The target is a periplasmic heavy metal sensor from Scalindua.

Target sequence: MSARLKQVLYSVGIVGAMLLTSNVYSQPKGNNTNRHDQMREEMKAKMQEVFKQLDLSPEQEEQLQAHRKNHRGQTGEFREILKAKRETLKNELQKEELNMEEIYKIHNELKGLHSKKADHRLEGILEVRKILTAEQFRKFCELRKEMRSMKRKGKRKEFY

Starting minibinder: QSKLFLILLEIFLELLSYFNPNLPDFDFDGEDSSDSGFAGSDDAELFQMAREFYLEAEEEEEQ

Predicted structure:
């Protein structure tokens, strides 16, 4: 065995061999990796199945796309305003002498913005509910339960 | 096909985040899309996985 191969095993080979030979030693026994990939694909397939079963009309698809665009734009406006006010408050808190009136003013503005953002989030959900039928929306809500059930069963099989 | 999947997946992520106070607000245009530091709950794992599906589908659409 050449000194060159030995050097690879000790210097680059320790880190590189763990990365390159992770399937030999540092990788979990291969069954967990294969089951994780299978579970992930199974859950993705389940999501795709449920989305197809909603049987959205072309009009519903257009309305959802328009809603998505508008809602994301409004979310971005909240993000930028909140970011700017948090930075201003952070700077006030770092001053040698605190201006307590200004600090509480900014704090109260942040509280109001968080309240308005909470309203915005609900309004987004209600718009989706107006576009979907009650049955379609219930299928959406049940998908979370189904995916949690699939994940818990997968964890059970892993331990058995 | 993939556009509809993105739309519905976005809605799923918003619903999951809204009803689970331990999950981050998923901001699709935020600068740090890797703020998935939450771990240890079934809903957090679902959120992370669905977010990965979204990012994969978004990357494919841009191609």
């Amino acid at each position: 065995m050449s000194a060159r191969l030995k050097q690879v095993l000790y210097s680059v080979g320790i880190v590189g061999a763990m990365l390159l030979t992770s399937n030999v030693y540092s990788q979990p026994k291969g069954n967990n990796t294969n089951r994780h990939d299978q579970m992930r694909e199974e859950m993705k397939a389940k999501m795709q199945e449920v989305f197809k079963q909603l049987d959205l009309s072309p009009e519903q698809e257009e309305q959802l796309q328009a809603h998505r665009k508008n809602h994301r734009g409004q979310t971005g406006e909240f993000r930028e305003i909140l970011k700017a006010k948090r930075e201003t408050l952070k700077n006030e808190l770092q001053k040698e002498e605190l201006n307590m009136e200004e600090i509480y003013k900014i704090h109260n503005e942040l509280k109001g913005l968080h309240s308005k953002k909470a309203d915005h989030r609900l309004e987004g959900i209600l718009e989706v509910r107006k576009i979907l039928t009650a049955e379609q929306f219930r299928k959406f809500c049940e998908l979370r339960k189904e995916m949690r059930s699939m994940k818990r069963k997968g964890k059970r099989k892993e331990f058995y | 096909q993939s556009k509809l999947f993105l739309i519905l997946l976005e809605i799923f992520l918003e619903l999951l985040s809204y009803f689970n106070p331990n999950l981050p607000d998923f901001d699709f245009d935020g600068e740090d899309s890797s703020d998935s530091g939450f771990a240890g709950s079934d809903d957090a794992e679902l959120f992370q996985m669905a977010r990965e599906f979204y990012l994969e589908a978004e990357e494919e659409e841009e191609q």

Nothing here was measured: all structures and effects on binding are a model's predictions.

## Variant 1

Q1S/L4I/E45Y is predicted to improve binding and becomes the parent. The binder's Glu45 forms salt bridges with target Lys151 and Lys155; tyrosine stays against Lys151 and also reaches His36, Met39 and Met43. Covering these methionines with a ring plausibly helps, though Ile4 also adds a contact with target Leu56.

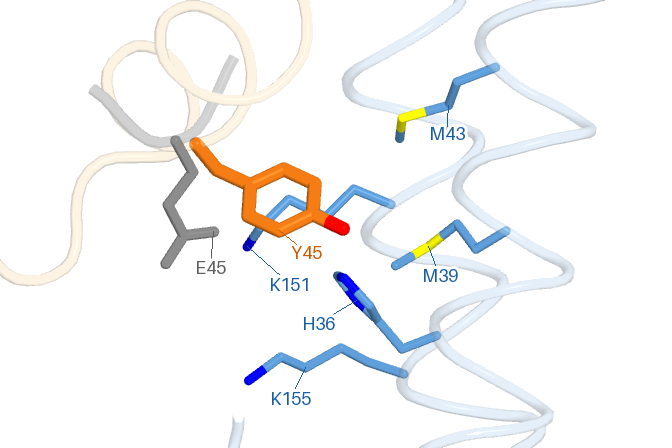
E45Y, with the old side chain gray, the new one orange, and target His36, Met39, Met43, Lys151 and Lys155 blue. Dashes in these pictures mark polar contacts in a single prediction; the description keeps to bonds found in a majority of the models.

## Variant 2

Y18W/R51M/Y54W comes out behind in the prediction. Trp18 meets the same target residues as tyrosine, but Trp54 loses the hydrogen bond to target Arg68. The binder also shifts, and its Ser17 loses a hydrogen bond to target Arg121, so the larger rings may fit poorly.

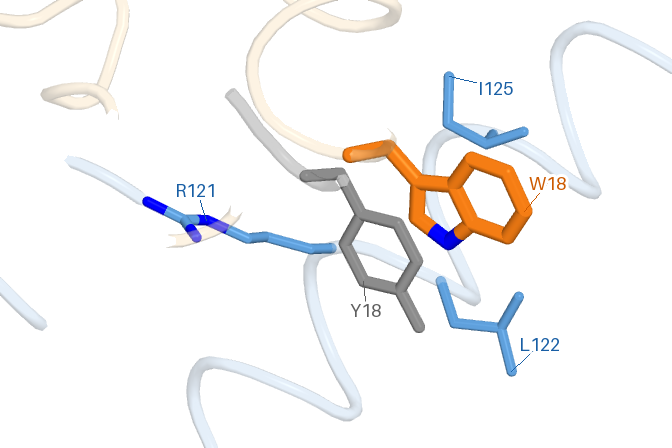
Y18W beside target Arg121, Leu122 and Ile125.

## Variant 3

I4L/F28Y/Y45F/M49F is expected to hurt. Tyr28 gains target Arg72 and Phe49 gains His36, but Phe45 lets go of His36, Met39 and Met43, keeping only Lys151. The tyrosine hydroxyl may help position that ring, although it is not tested alone.

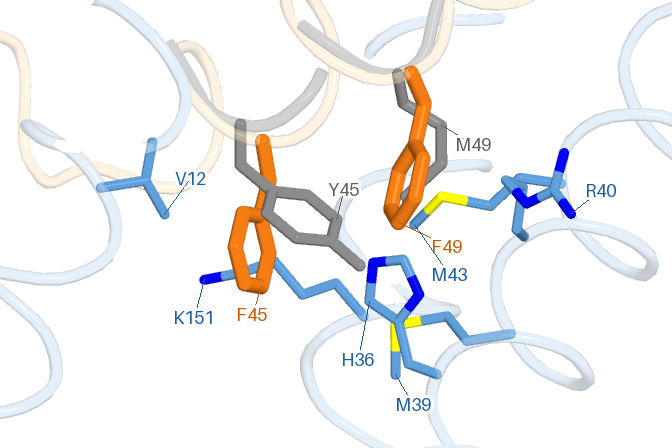
Y45F/M49F near target His36, Met39, Arg40, Met43 and Lys151.

## Variant 4

D25W/F28Q/D43Y/Y54L is expected to reduce affinity. Removing the aspartates costs salt bridges to target Lys117, Arg121 and Arg144, Leu54 cannot hydrogen-bond to Arg68, and the binder moves. Aromatic bulk seems a poor exchange for charge pairing on this basic surface.

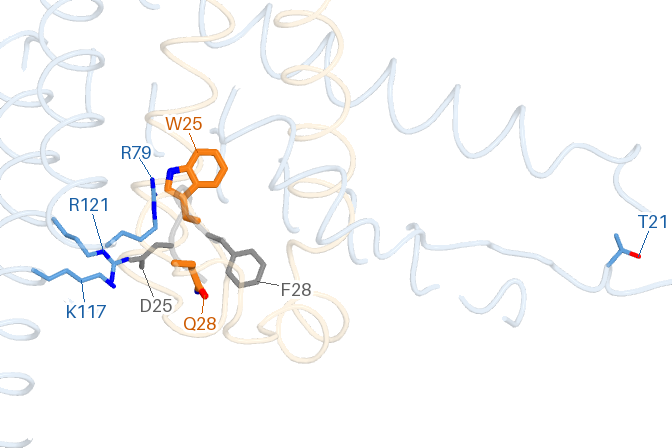
D25W/F28Q with target Arg79, Lys117 and Arg121.

## Variant 5

E10Y/S17E/Y45W/F53D leaves predicted binding about level, so the parent stays. In a shifted pose, Tyr10 hydrogen-bonds to target His71 and Glu17 pairs with Arg121. Meanwhile Trp45 loses target His36 and Met43, and Asp53 trades nonpolar contacts for a salt bridge to Arg40. Gains and losses may cancel.

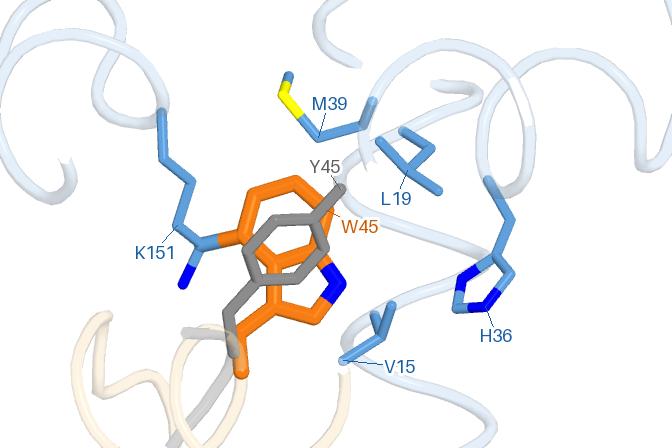
Y45W near target His36, Met39 and Lys151, with the old binder overlaid on the new pose.

## Variant 6

F28P/Q48R/F53I is predicted to be helpful and is carried forward. Pro28 rests against target Arg72, where phenylalanine had no lasting partner, and may stiffen the binder's loop. Ile53 keeps the ring's contacts with target Arg40, Met43, Lys44 and Met47, while position 48 stays off the interface. No substitution can be credited alone.

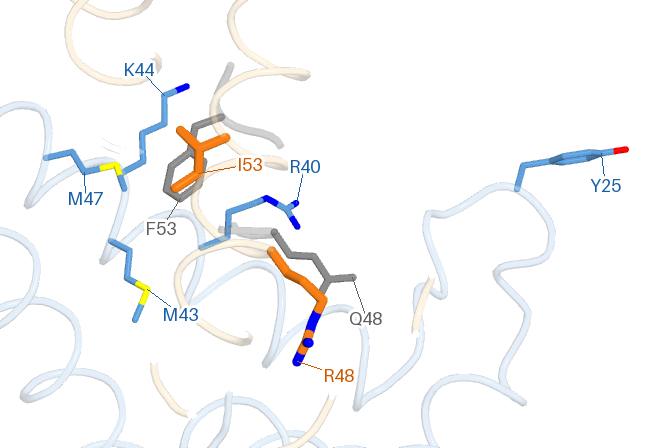
F53I/Q48R with target Arg40, Met43, Lys44 and Met47.

## Variant 7

With F5Y/L15I/L46I, the prediction hardly changes and the parent is retained. Tyr5 loses target Met47 and Ile46 loses Met43, while Ile15 keeps leucine's partners. These conservative swaps appear to preserve enough nonpolar contact.

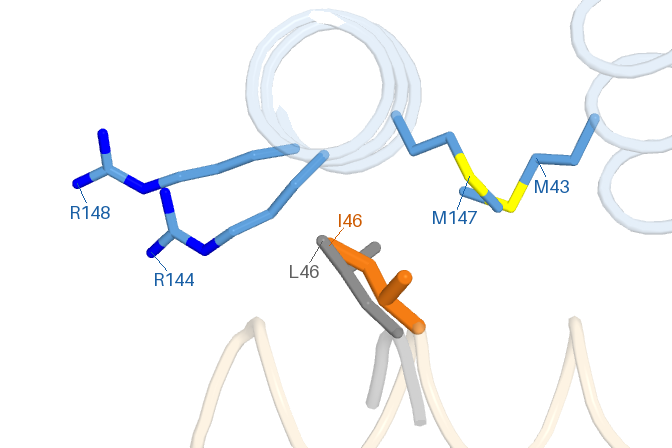
L46I among target Met43, Arg144, Met147 and Arg148.

## Variant 8

F5I/F12M/D43E is predicted to impair binding. Ile5 keeps target Phe51 but loses Met47 and Gln48, and Met12 no longer reaches Arg144 or Met147. Glu43 adds a salt bridge to target Arg148, apparently too little to replace the broad surfaces of the aromatic rings.

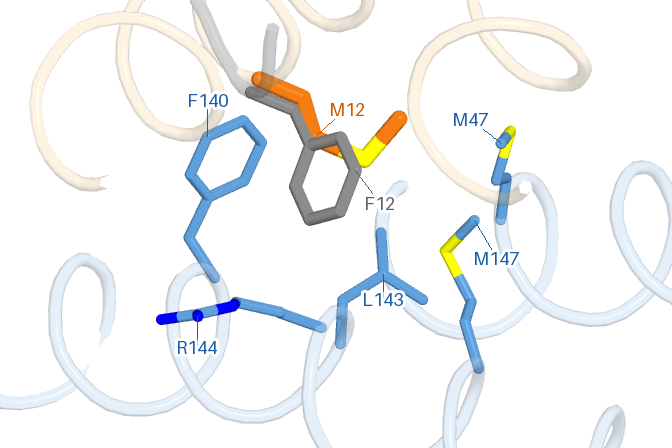
F12M among target Met47, Phe140, Leu143, Arg144 and Met147.

## Variant 9

E14D/D25E/E31K/I53F is predicted to be harmless but brings no gain and is not kept. Asp14 gains a salt bridge to target Arg68 as Lys31 loses one to Lys83, perhaps an even trade. Glu25 still pairs with target Lys117, and Phe53 drops Met43.

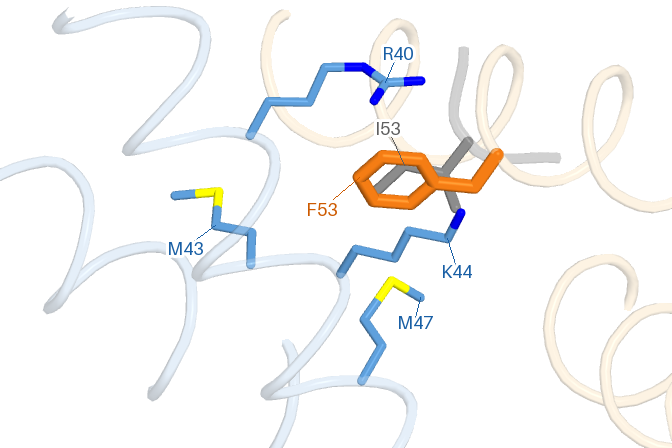
I53F beside target Arg40, Met43, Lys44 and Met47.

## Variant 10

D43S/L46V/E56R comes out about even in the prediction, leaving the parent in place. Salt bridges to target Arg144 and Arg40 disappear, Arg56 sits near the like-charged Arg40, and Val46 loses target Met43. The contacts do not explain why this is tolerated.

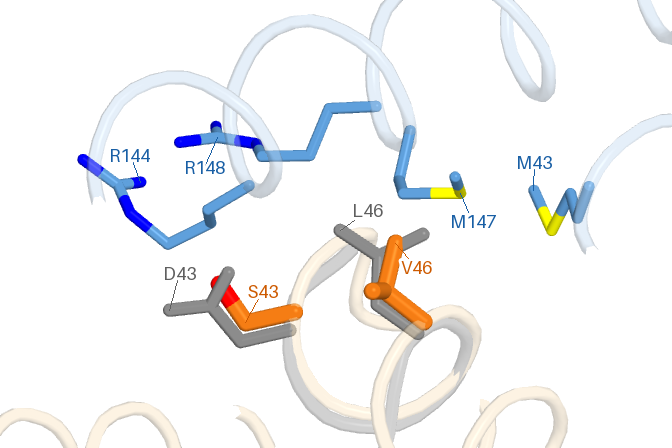
L46V/D43S with target Met43, Arg144, Met147 and Arg148.

## Variant 11

For E10N/E14N/L15A, expected affinity is about the same, and the parent stays. Asn10 gives up salt bridges to target Arg68 and Arg72. Ala15 only grazes target Ile125, where leucine also reached Phe137 and Phe140. Neither original side chain seems essential, despite its contacts.

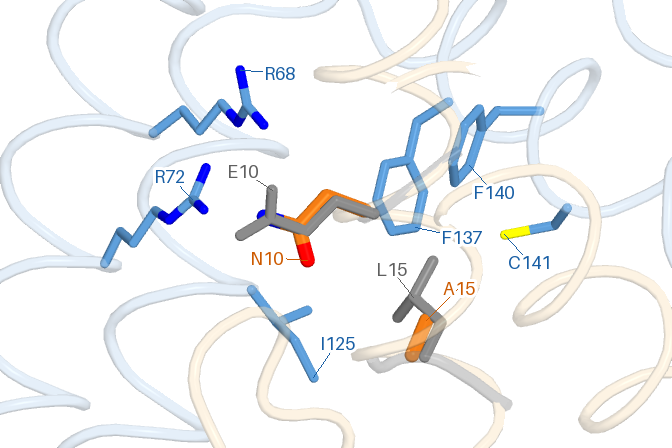
L15A/E10N with target Arg68, Arg72, Ile125, Phe137 and Phe140.

## Variant 12

L9E/G30N/Y54L/E60Q is predicted to be harmful. Glu9 puts a charge against target Met47 and Phe51, a nonpolar patch that probably suits leucine better. Leu54 again removes the hydrogen bond to target Arg68, and either change could account for the setback.

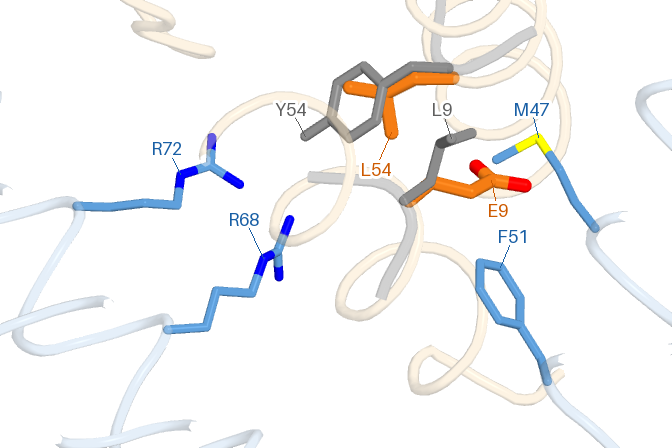
L9E/Y54L with target Met47, Phe51, Arg68 and Arg72.

## Variant 13

K3E/L15I/D25E/L46V is expected to enhance affinity and becomes the parent. Glu3 meets target Gln65, where lysine had no regular contact, and Glu25 keeps the Lys117 salt bridge while lying against Arg121. Ile15 loses target Phe140 and Val46 loses Met43, but the binder's Asp43 gains a bridge to Arg148. All but K3E appeared earlier in neutral variants, which hints at Glu3 or the combination without proving either.

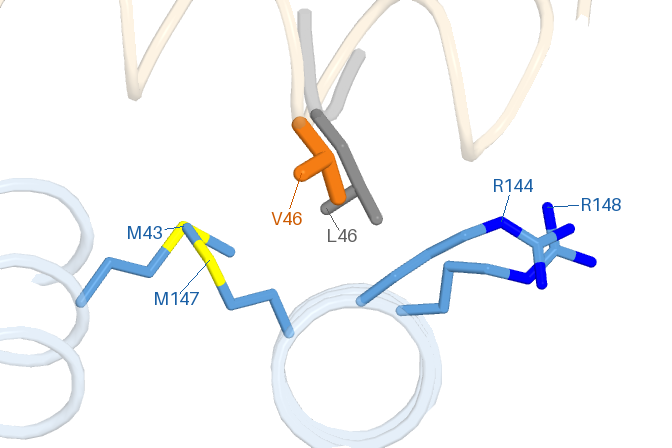
L46V among target Met43, Arg144, Met147 and Arg148.

## Variant 14

The prediction puts I4L/L16Y/Y18E/P28E behind the parent. Glu18 keeps target Ile125 but loses Arg121 and Leu122, and Glu28 leaves Arg72. The binder shifts, and its Glu25 parts from target Lys117. A carboxylate probably covers the largely nonpolar patch around Leu122 less well than a ring.

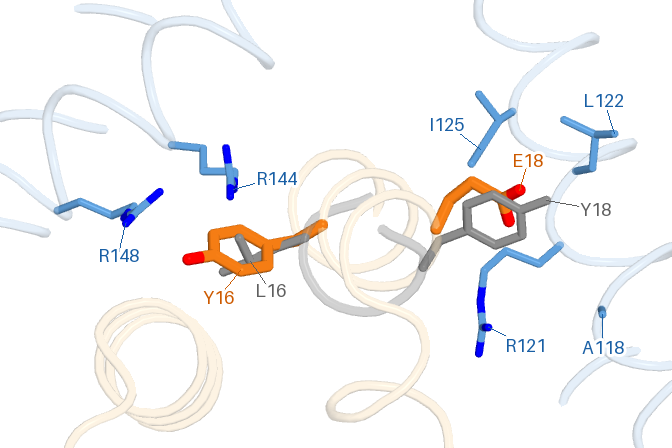
Y18E/L16Y with target Arg121, Leu122, Ile125 and Arg144.

## Variant 15

E3Y/E10M/S17D/E25K is predicted to impair binding. Asp17 gains a salt bridge to target Arg121, but Met10 and Lys25 forfeit those to Arg68, Arg72 and Lys117. The pose changes, and the binder's loop loses its bridges to target Arg72 and Arg79. Since position 10 tolerated uncharged residues earlier, the charge reversal at 25 is a likelier cause.

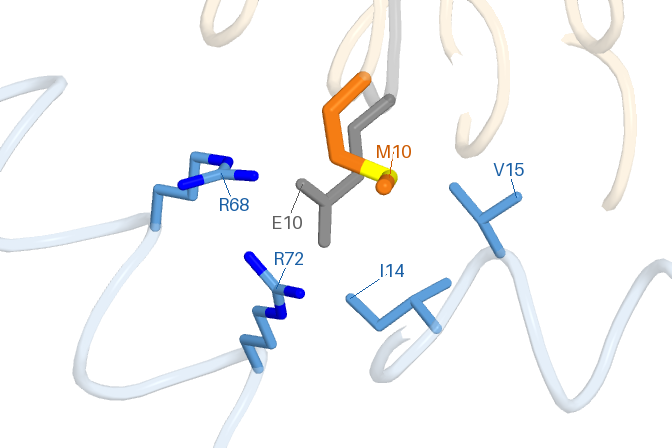
E10M near target Arg68 and Arg72.

## Variant 16

F5Y/N22D/G40D is expected neither to help nor to hurt, and is not adopted. Tyr5 loses target Met47 but keeps Gln48 and Phe51, and neither new aspartate engages the target. The binder's Tyr54 loses its hydrogen bond to target Arg68, suggesting that this bond alone is not decisive.

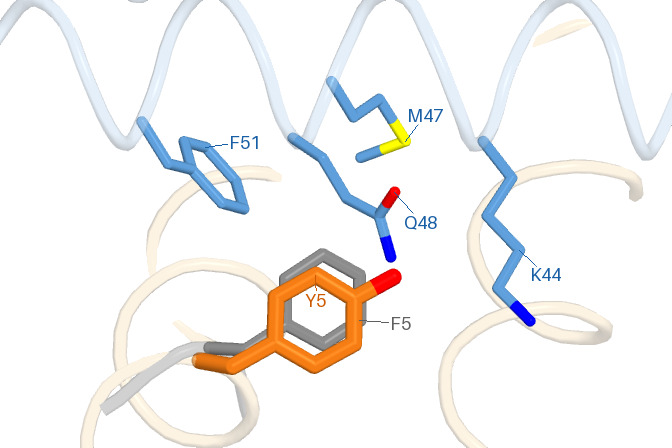
F5Y beside target Lys44, Met47, Gln48 and Phe51.

## What the predictions favor

The best design is variant 13, predicted to be far better than the start. It carries Q1S/K3E/L4I/L15I/D25E/F28P/E45Y/L46V/Q48R/F53I.

Final sequence: SSEIFLILLEIFLEILSYFNPNLPEFDPDGEDSSDSGFAGSDDAYVFRMAREIYLEAEEEEEQ

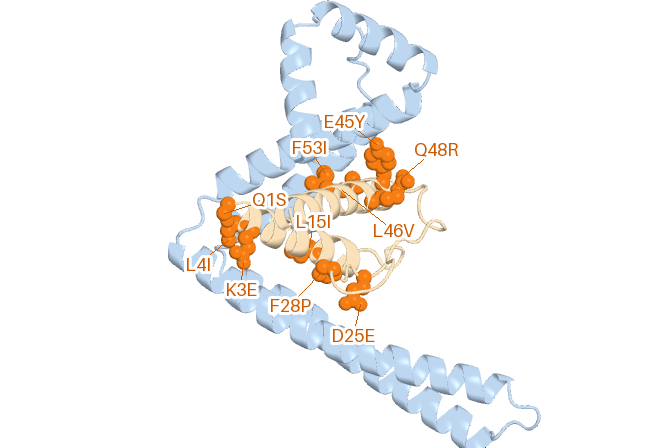
The final complex, with the target pale blue, the binder pale orange and side chains that differ from the start as orange spheres.

Because substitutions always came in groups, each positional preference is an inference. The predictions favor a nonpolar face on the binder's first helix: Phe5, Leu8, Leu9, Ile11 and Phe12 cover the target around Met47, Phe51 and Phe140, and Tyr18 covers Leu122 and Ile125. On the second helix, Tyr45, Met49 and Ile53 lie over target Met39, Met43 and Met47. Binder positions 15 and 46 accept smaller aliphatic side chains.

Around this core, the predictions favor acids facing the target's lysines and arginines, particularly at binder position 25, supported by Asp27, Asp29 and Asp42. Glu3 and Pro28 belong to the favored combination too. They disfavor variants that put charge at binder positions 9 or 18, strip the rings from 5 and 12, replace Tyr18 or Tyr54, or give up the acid at 25.